A nanobody against a DUF1492 domain-containing protein

The binder covers a patch of its target, a DUF1492 domain-containing protein, formed mainly by two helices and the short loop between them. Acidic and polar side chains lie alongside nonpolar ones on this surface.

Target sequence: MTELQEQNEKKKEYLNSYKNLCRKLKSLEEQLQSLREVEQSAKIQSISDMPHGSKQSDLSDYIVRLDKILSKVIRTKQECMDKKLEIENHIADMPDGIESSILHKRYIEFKTWEQICVDMDYSWRQTHRLHSKALSNFIMA

Starting nanobody (VHH) sequence: QLQLVESGGGLVQAGGSMRLSCAASRNVYVLIMGWHRQAPGKQRELVAKIGYRRAYYADSVKGRFTISRDNTKNTVYLQMNSLKVEDTAVYYCAAFVHDLDQTYWGQGTQVTVSS

Predicted structure:
């Protein structure tokens, strides 16, 4: 792998970090939903013949699990917001508007290459060539 | 319709200072703002441009001109110090708008530097 290819891969890794945080957030939100569904099922069975001490221990375990997931969701939402702004500001500091726009569409708006071609009225080949040029000109840190 | 509203310009003596400003008429996402100039008989040339905070200058104005931007107002400023007769030109504001993938231009303002 050439030195230029290694730099471009590091830039893509950085630019994809917002998408990766969004995926992490979605996974945490799904865990939260699953926990709430278990709690609703437990409420429906609240008239069951469960021992008194067992019911109190189950509620305490639920509260601990809920608190852990909620804390992670809140922290990850903040990380997503911070990373989005950080990356947007680096993209906006590029010297060329077309190159900035392609990176914003791809890495912030999560558009497909087909959507970017349509948005900008470029061929597939032109779009990928401009993306490669944009990565080359992108300034990390 | 998006318009760039320019202010400033006029006549100044060599060695003097002048400030130009330019604002977008609508709240749109502008990636790059800047200034170009065109002297009589010459091609339009870049003077300065600025992204979020990073500025780029033509060699002929480095150290004398300062570009800055208020991102909350989509407004760009050009502080021109130590003006020379060679700086005489029509100065055009430019803004690259993300949603339109195009550069928009102002009407231009005359800057005249007399000796």
């Amino acid at each position: 792998m050439t030195e230029l290819q290694e730099q471009n891969e590091k830039k893509k890794e950085y630019l994809n970090s917002y998408k990766n945080l969004c995926r992490k957030l979605k996974s945490l939100e799904e865990q939260l939903q699953s926990l709430r569904e278990v709690e609703q099922s437990a409420k429906i069975q609240s008239i069951s013949d469960m021992p008194h001490g067992s019911k109190q221990s189950d509620l305490s375990d639920y509260i601990v699990r809920l608190d852990k997931i909620l804390s992670k969701v809140i922290r990850t939402k903040q990380e997503c917001m911070d990373k989005k702004l950080e990356i947007e500001n680096h993209i906006a500091d590029m010297p060329d508007g077309i190159e900035s726009s392609i990176l914003h569409k791809r890495y912030i708006e999560f558009k497909t290459w087909e959507q970017i071609c349509v948005d900008m009225d470029y061929s597939w080949r032109q779009t990928h060539r401009l993306h490669s040029k944009a990565l080359s000109n992108f300034i990390m840190a | 319709q998006l318009q760039l509203v320019e202010s400033g310009g006029g006549l100044v003596q060599a060695g003097g200072s002048m400030r130009l400003s330019c604002a977008a008429s609508r709240n749109v996402y502008v990636l790059i703002m800047g200034w170009h100039r065109q002297a009589p008989g010459k091609q339009r040339e870049l003077v300065a441009k600025i992204g979020y905070r990073r500025a780029y200058y033509a060699d002929s104005v480095k150290g004398r001109f300062t570009i800055s931007r208020d991102n909350t107002k989509n407004t760009v400023y050009l502080q021109m110090n130590s003006l020379k007769v060679e700086d005489t030109a029509v100065y055009y504001c430019a803004a690259f708008v993300h949603d339109l993938d195009q550069t928009y231009w102002g009407q231009g303002t005359q800057v005249t530097v007399s000796s």

All structures and binding outcomes here are computed predictions, with no experimental measurement behind them. Residues are numbered sequentially along each chain, not by an antibody scheme. Each step introduces one or more mutations into the binding loops (CDRs) of the incumbent, the best design so far, and is judged against it.

1. Q: Would the F96S variant bind the target more weakly than the incumbent, or more strongly? A: More strongly, by prediction. The binder's Phe96, in CDR3, rests against target Gly97 and Ile98, whereas the small, polar serine finds no lasting partner. Elsewhere, binder Tyr29 gains packing with target Asn89 and binder Leu100 with target Ser100, although binder Asp99 comes near the like charge of target Glu109. Removing the ring may let the loops settle differently. F96S is carried forward.

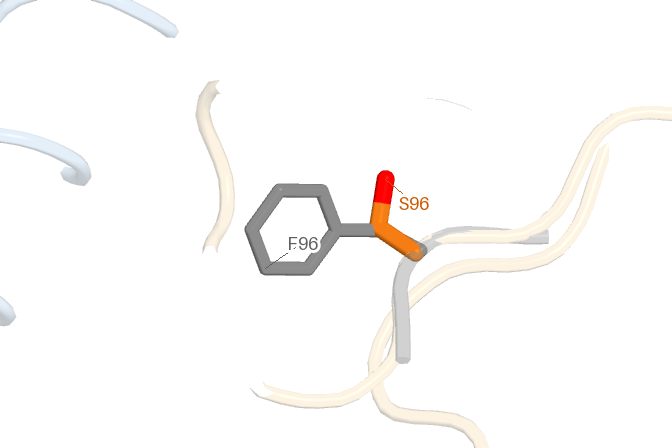
F96S, with the old binder laid onto the new pose, the old side chain gray and the new one orange; target residues, blue in close-ups, are too distant to be drawn. Only one of the repeated predictions is pictured each time, with dashes for its possible hydrogen bonds; some don't hold up in repeat predictions, and the text doesn't count them.

2. Q: Can G51V/L100Y be regarded as beneficial for engagement of the target? A: No, it is predicted to be highly detrimental. Gly51 in CDR2 grazes target Ala92 and Asp93, while Leu100 in CDR3 lies against target Ser100 and His104. Both mutations add bulk and might crowd the helices, but the variant has no reliable pose to confirm this.

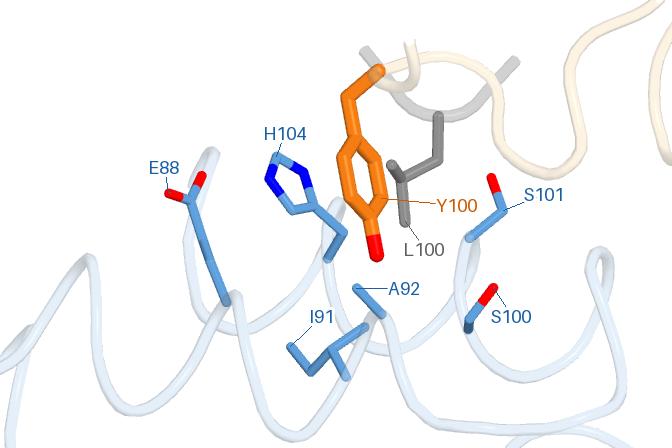
L100Y among target residues including Ser100, Ser101 and His104.

3. Q: Is L31K/D101I worth synthesizing if the goal is tighter binding? A: No, it is predicted to bind far worse. Leu31 in CDR1 contacts target Glu88, and Asp101 in CDR3 forms a hydrogen bond with target Ser101 and a salt bridge with target Lys105. Isoleucine can make neither polar link. That is a plausible cost, though the new lysine may also contribute and the variant's placement is uncertain.

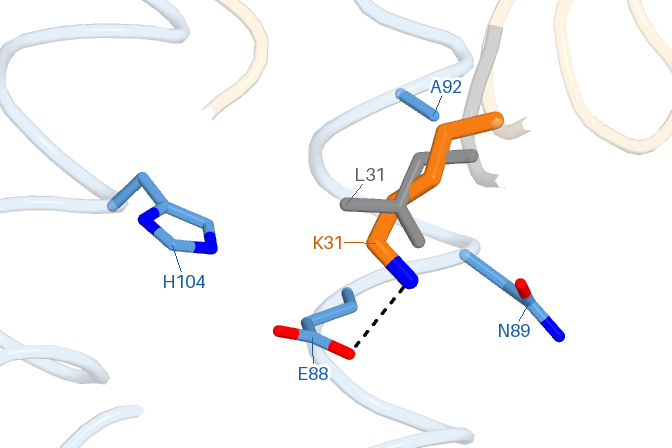
L31K beside target Glu88, Asn89, Ala92 and His104.

4. Q: Does L31G/Y56E cost anything in binding? A: Yes, a great deal of predicted binding is lost. Glycine removes the side chain that meets target Glu88. Tyr56 in CDR2 hydrogen-bonds to the backbone of target Asp93 and covers Met94 and Pro95 in the target's loop; glutamate trades that ring for a negative charge near acidic residues. No dependable pose emerges, and the two effects cannot be separated.

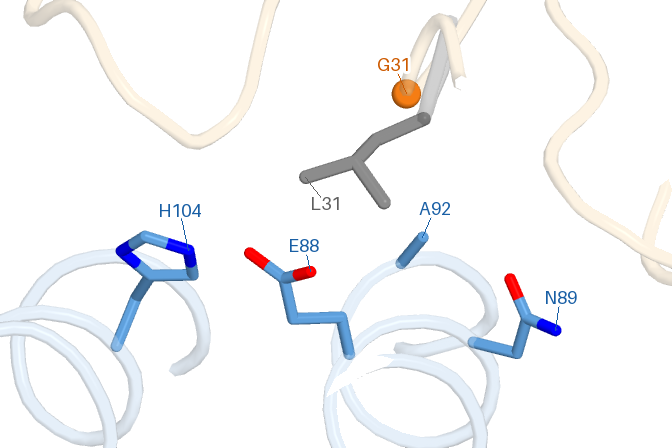
L31G laid onto the earlier design's pose, near target Glu88, Asn89 and Ala92.

5. Q: Does Y56E/H98F reduce the binder's affinity? A: Yes, computed affinity falls steeply. His98 in CDR3 only brushes target His104 and Glu109, so it has little contact to lose. The variant cannot be placed with confidence. Y56E, shared with the previous step, is a reasonable suspect, although it is not tested alone.

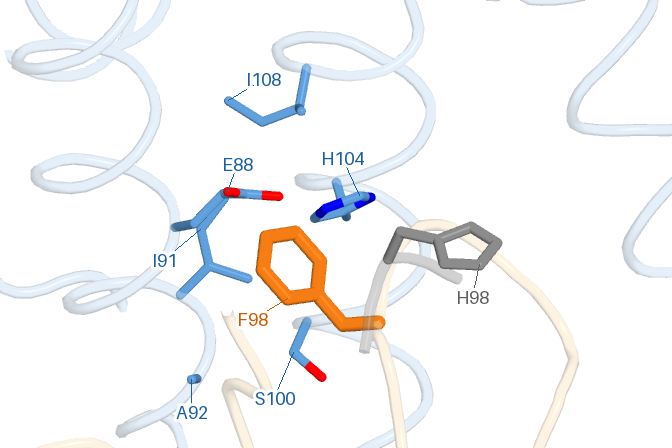
H98F laid onto the earlier design's pose, near target Ile91, Ala92, Ser100 and His104.

6. Q: Would L31G/L100D bind more weakly than the incumbent, or more strongly? A: Far more weakly, the prediction says. The binder gives up the leucines that meet target Glu88 on one helix and target Ser100 and His104 on the other. Aspartate also adds negative charge to an already acidic CDR3. Either change could matter, and no clear pose is available to decide.

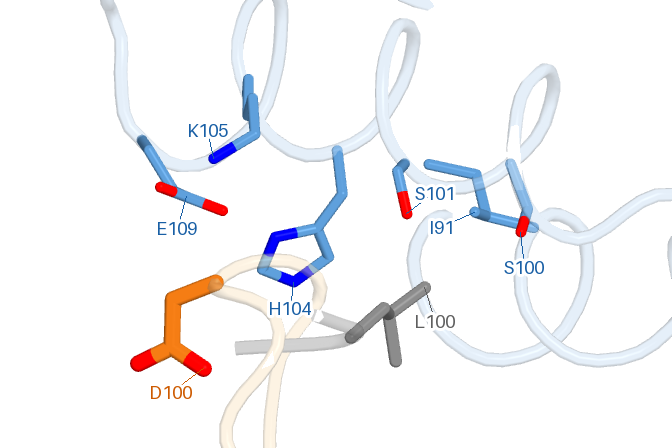
L100D laid onto the earlier design's pose, near target Ser100, His104 and Glu109.

7. Q: Can Y29F/Y52F be regarded as beneficial for engaging the target? A: No, it is expected to be very harmful. Tyr29 in CDR1 lies against target Leu85 and Asn89 and hydrogen-bonds to the latter. Tyr52 in CDR2 also meets target Asn89, while its backbone bonds to target Asp93. Only the hydroxyl groups are removed, yet the pose becomes uncertain, suggesting that at least one of them matters.

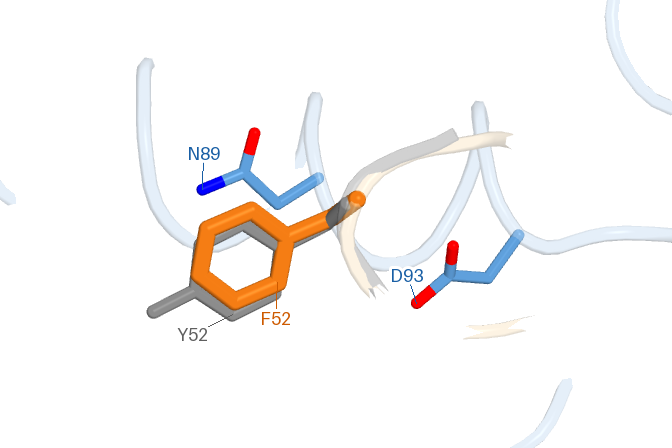
Y52F beside target Asn89 and Asp93.

8. Q: Is H98F alone worth synthesizing for tighter binding? A: No, its predicted binding is worse. Where histidine makes only glancing contact, binder Phe98 nestles against target Ile91, Ala92, Ser100 and His104, and binder Arg54 gains contact with target Ile139. However, binder Tyr29 loses its packing with target Asn89, binder Leu100 leaves target Ser100 and His104, and binder Asp99 approaches the like-charged target Glu88. These disturbances appear to outweigh the ring's new contacts.

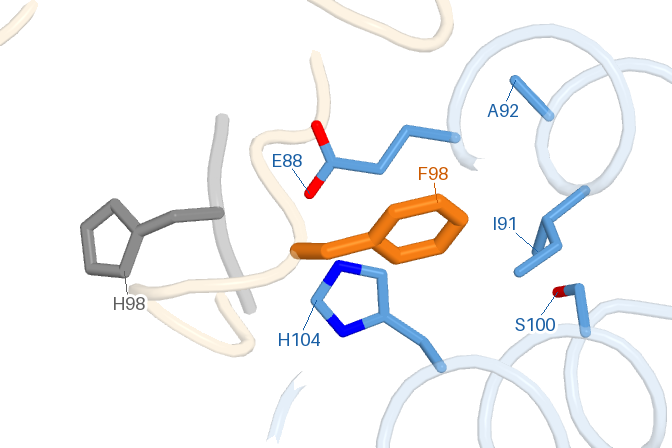
H98F with target Glu88, Ile91, Ala92, Ser100 and His104.

9. Q: Does L31G/H98F cost anything in binding? A: No, it gains predicted binding. Binder Phe98 occupies the same patch as in step 8, again at the expense of Leu100's contacts. Binder Gly31 merely skims target Ala92, while Tyr29 exchanges packing against target Asn89 for Glu88, formerly Leu31's partner, and hydrogen-bonds to the backbone of both target residues. Comparison with step 8 shows that L31G helps when Phe98 is present, perhaps by making room for the rings. Both mutations join F96S in the incumbent.

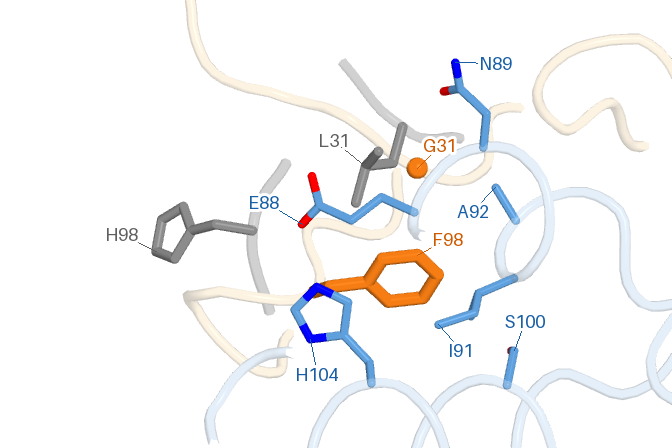
L31G/H98F with target residues including Glu88, Asn89, Ala92 and His104.

10. Q: Does Y56F/D99W reduce affinity for the target? A: Yes, modelled affinity drops sharply. Phenylalanine lacks the hydroxyl with which binder Tyr56 bonds to the backbone of target Asp93. Tryptophan removes CDR3's negative charge near target Glu88 and Glu109 but is much bulkier. Without a trustworthy pose, the lost bond and crowding both remain possible causes.

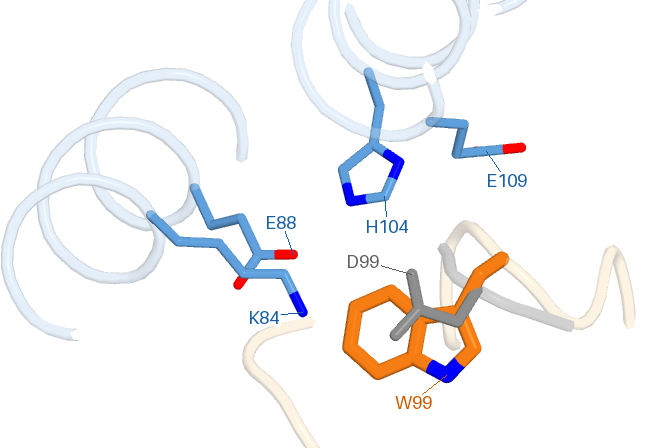
D99W near target Lys84, Glu88, His104 and Glu109.

11. Q: Would Y52H/R53Y bind more weakly than the incumbent, or more strongly? A: Much more weakly, by prediction. Both CDR2 residues bond to target Asp93 through their backbones, and Tyr52 also leans on target Asn89. Backbone bonds could survive substitution, so the contacts do not fully explain why no convincing pose remains. Loop shape or arginine's positive charge may matter.

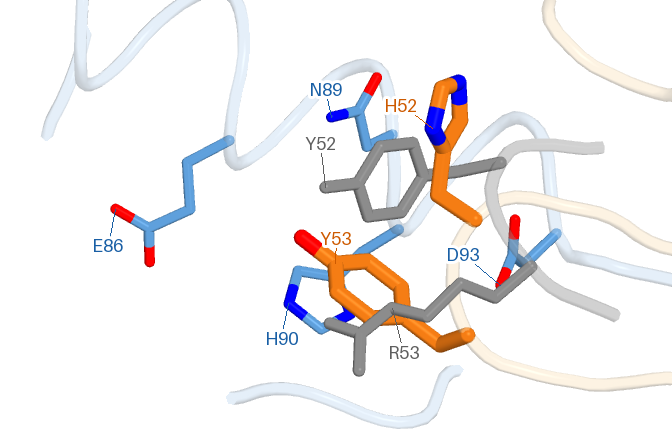
Y52H/R53Y near target Glu86, Asn89, His90 and Asp93.

12. Q: Can Y29D/D99K be regarded as beneficial for engagement? A: No, it is computed to be severely detrimental. Binder Asp29 retains none of tyrosine's packing or hydrogen bonds along target Leu85, Glu88 and Asn89. Binder Lys99 might seem suited to target Glu88 and Glu109, yet it forms no stable contact. Binder Val30 newly meets target Glu88, apparently poor compensation. Losing the tyrosine is the likelier cause, though it is not isolated.

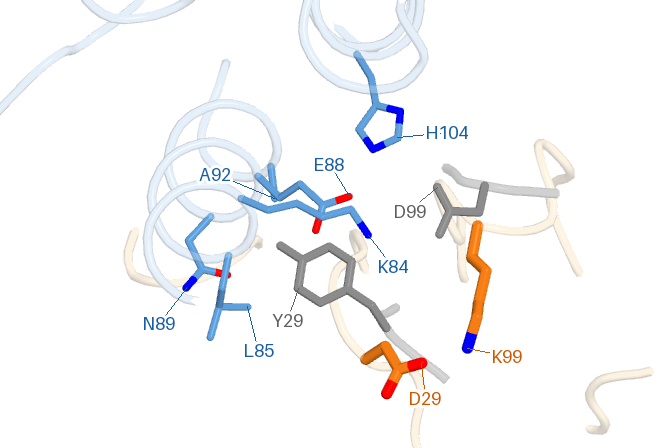
Y29D/D99K with target residues including Leu85, Glu88, Asn89 and His104.

13. Q: Is F98L worth synthesizing for tighter binding? A: No, it is expected to bind far worse. Binder Phe98 spans target Ile91 and Ala92 on one helix and Ser100 and His104 on the other. Leucine is also hydrophobic, but this mutation alone leaves the binder without a reliable pose. The patch seems to favor a broad, flat, nonpolar ring in this design.

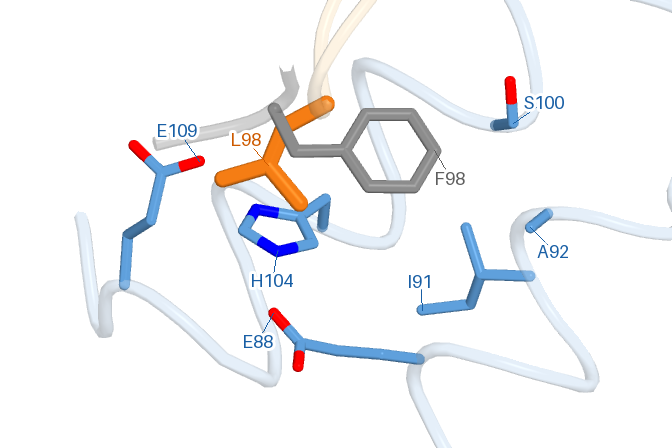
F98L laid onto the earlier design's pose, near target Ile91, Ala92, Ser100 and His104.

14. Q: Does R53T/D99K cost anything in binding? A: Yes, the predicted loss is large. Threonine branches close to the backbone and could distort the bond from binder residue 53 to target Asp93. Lysine reverses the charge near target Glu88 and Glu109, again with no evident rescue. The pose is unresolved, and neither mutation can be singled out.

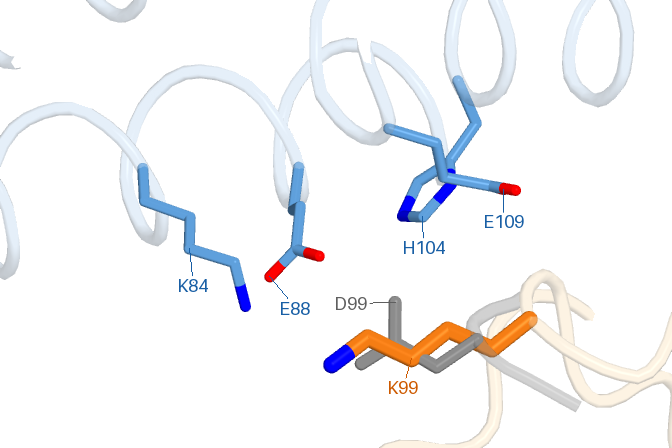
D99K near target Lys84, Glu88, His104 and Glu109.

15. Q: Does I32W/R54G reduce the binder's affinity? A: Yes, predicted affinity decreases greatly. Ile32 in CDR1 sits against target Ala92, where tryptophan may not fit. Arg54 in CDR2 lies along target Asp93 and Ile139 and bonds to Asp93 through its backbone; glycine removes the side chain and may loosen the loop. The variant's placement is too doubtful to distinguish these explanations.

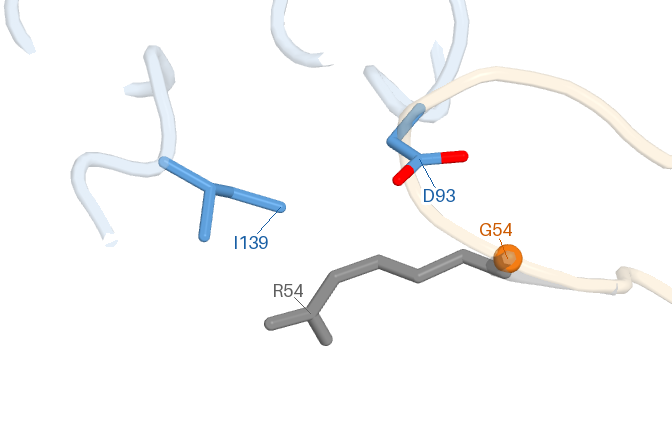
R54G laid onto the earlier design's pose, beside target Asp93 and Ile139.

16. Q: Would S96F/D99E bind more weakly than the incumbent, or more strongly? A: More strongly, according to the prediction. Binder Asp99 sits close to the like charges of target Glu88 and Glu109, whereas the longer Glu99 only brushes target His104 and Glu109, possibly easing repulsion. The restored binder Phe96 lightly touches target Ser101, which binder Phe98 now contacts too. Since removing Phe96 helps in step 1, its effect may depend on its neighbors, or D99E may outweigh it. Both mutations are kept.

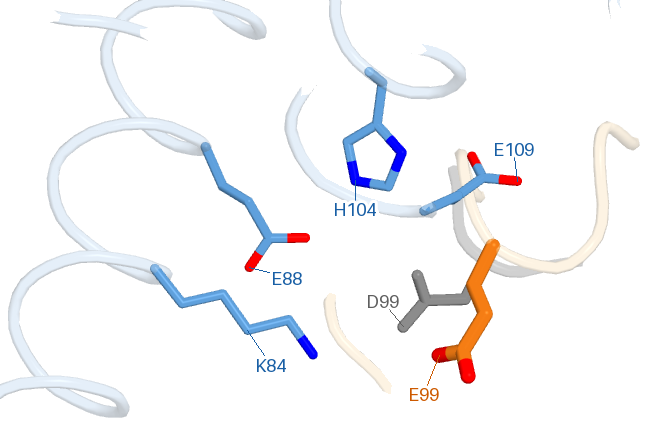
D99E near target Lys84, Glu88, His104 and Glu109.

The best design overall is the step 16 variant, which differs from the start by L31G/H98F/D99E. Its predicted binding is far better than the start's, and its interface is modelled with confidence.

Final sequence: QLQLVESGGGLVQAGGSMRLSCAASRNVYVGIMGWHRQAPGKQRELVAKIGYRRAYYADSVKGRFTISRDNTKNTVYLQMNSLKVEDTAVYYCAAFVFELDQTYWGQGTQVTVSS

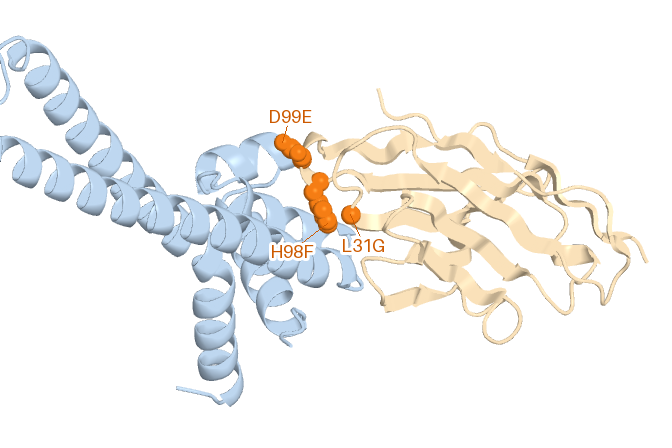
The whole final complex, with the target pale blue, the binder pale orange and the side chains that differ from the start as orange spheres.

Against this target, the predictions favor aromatic anchors supported by polar bonds. Binder position 29 suits a tyrosine lying along target Leu85, Glu88 and Asn89. Position 98 suits a phenylalanine between the target's helices, provided glycine replaces leucine at binder position 31. In CDR2, the backbones of Tyr52, Arg53 and Arg54 hold target Asp93, Tyr56 supplies a ring and a hydroxyl at the target's loop, and Lys49 bonds to the backbone of target Pro95. Binder Asp101 provides the acidic partner for target Lys105. Positions 96 and 99 are peripheral, with phenylalanine and glutamate favored as a pair.

The predictions disfavor leucine at binder position 98, and Phe98 alongside Leu31. On the less certain evidence of paired mutations, they also argue against replacing the interface tyrosines, the CDR2 arginines or Asp101, adding bulk at 32 or 51, and placing lysine or tryptophan at 99.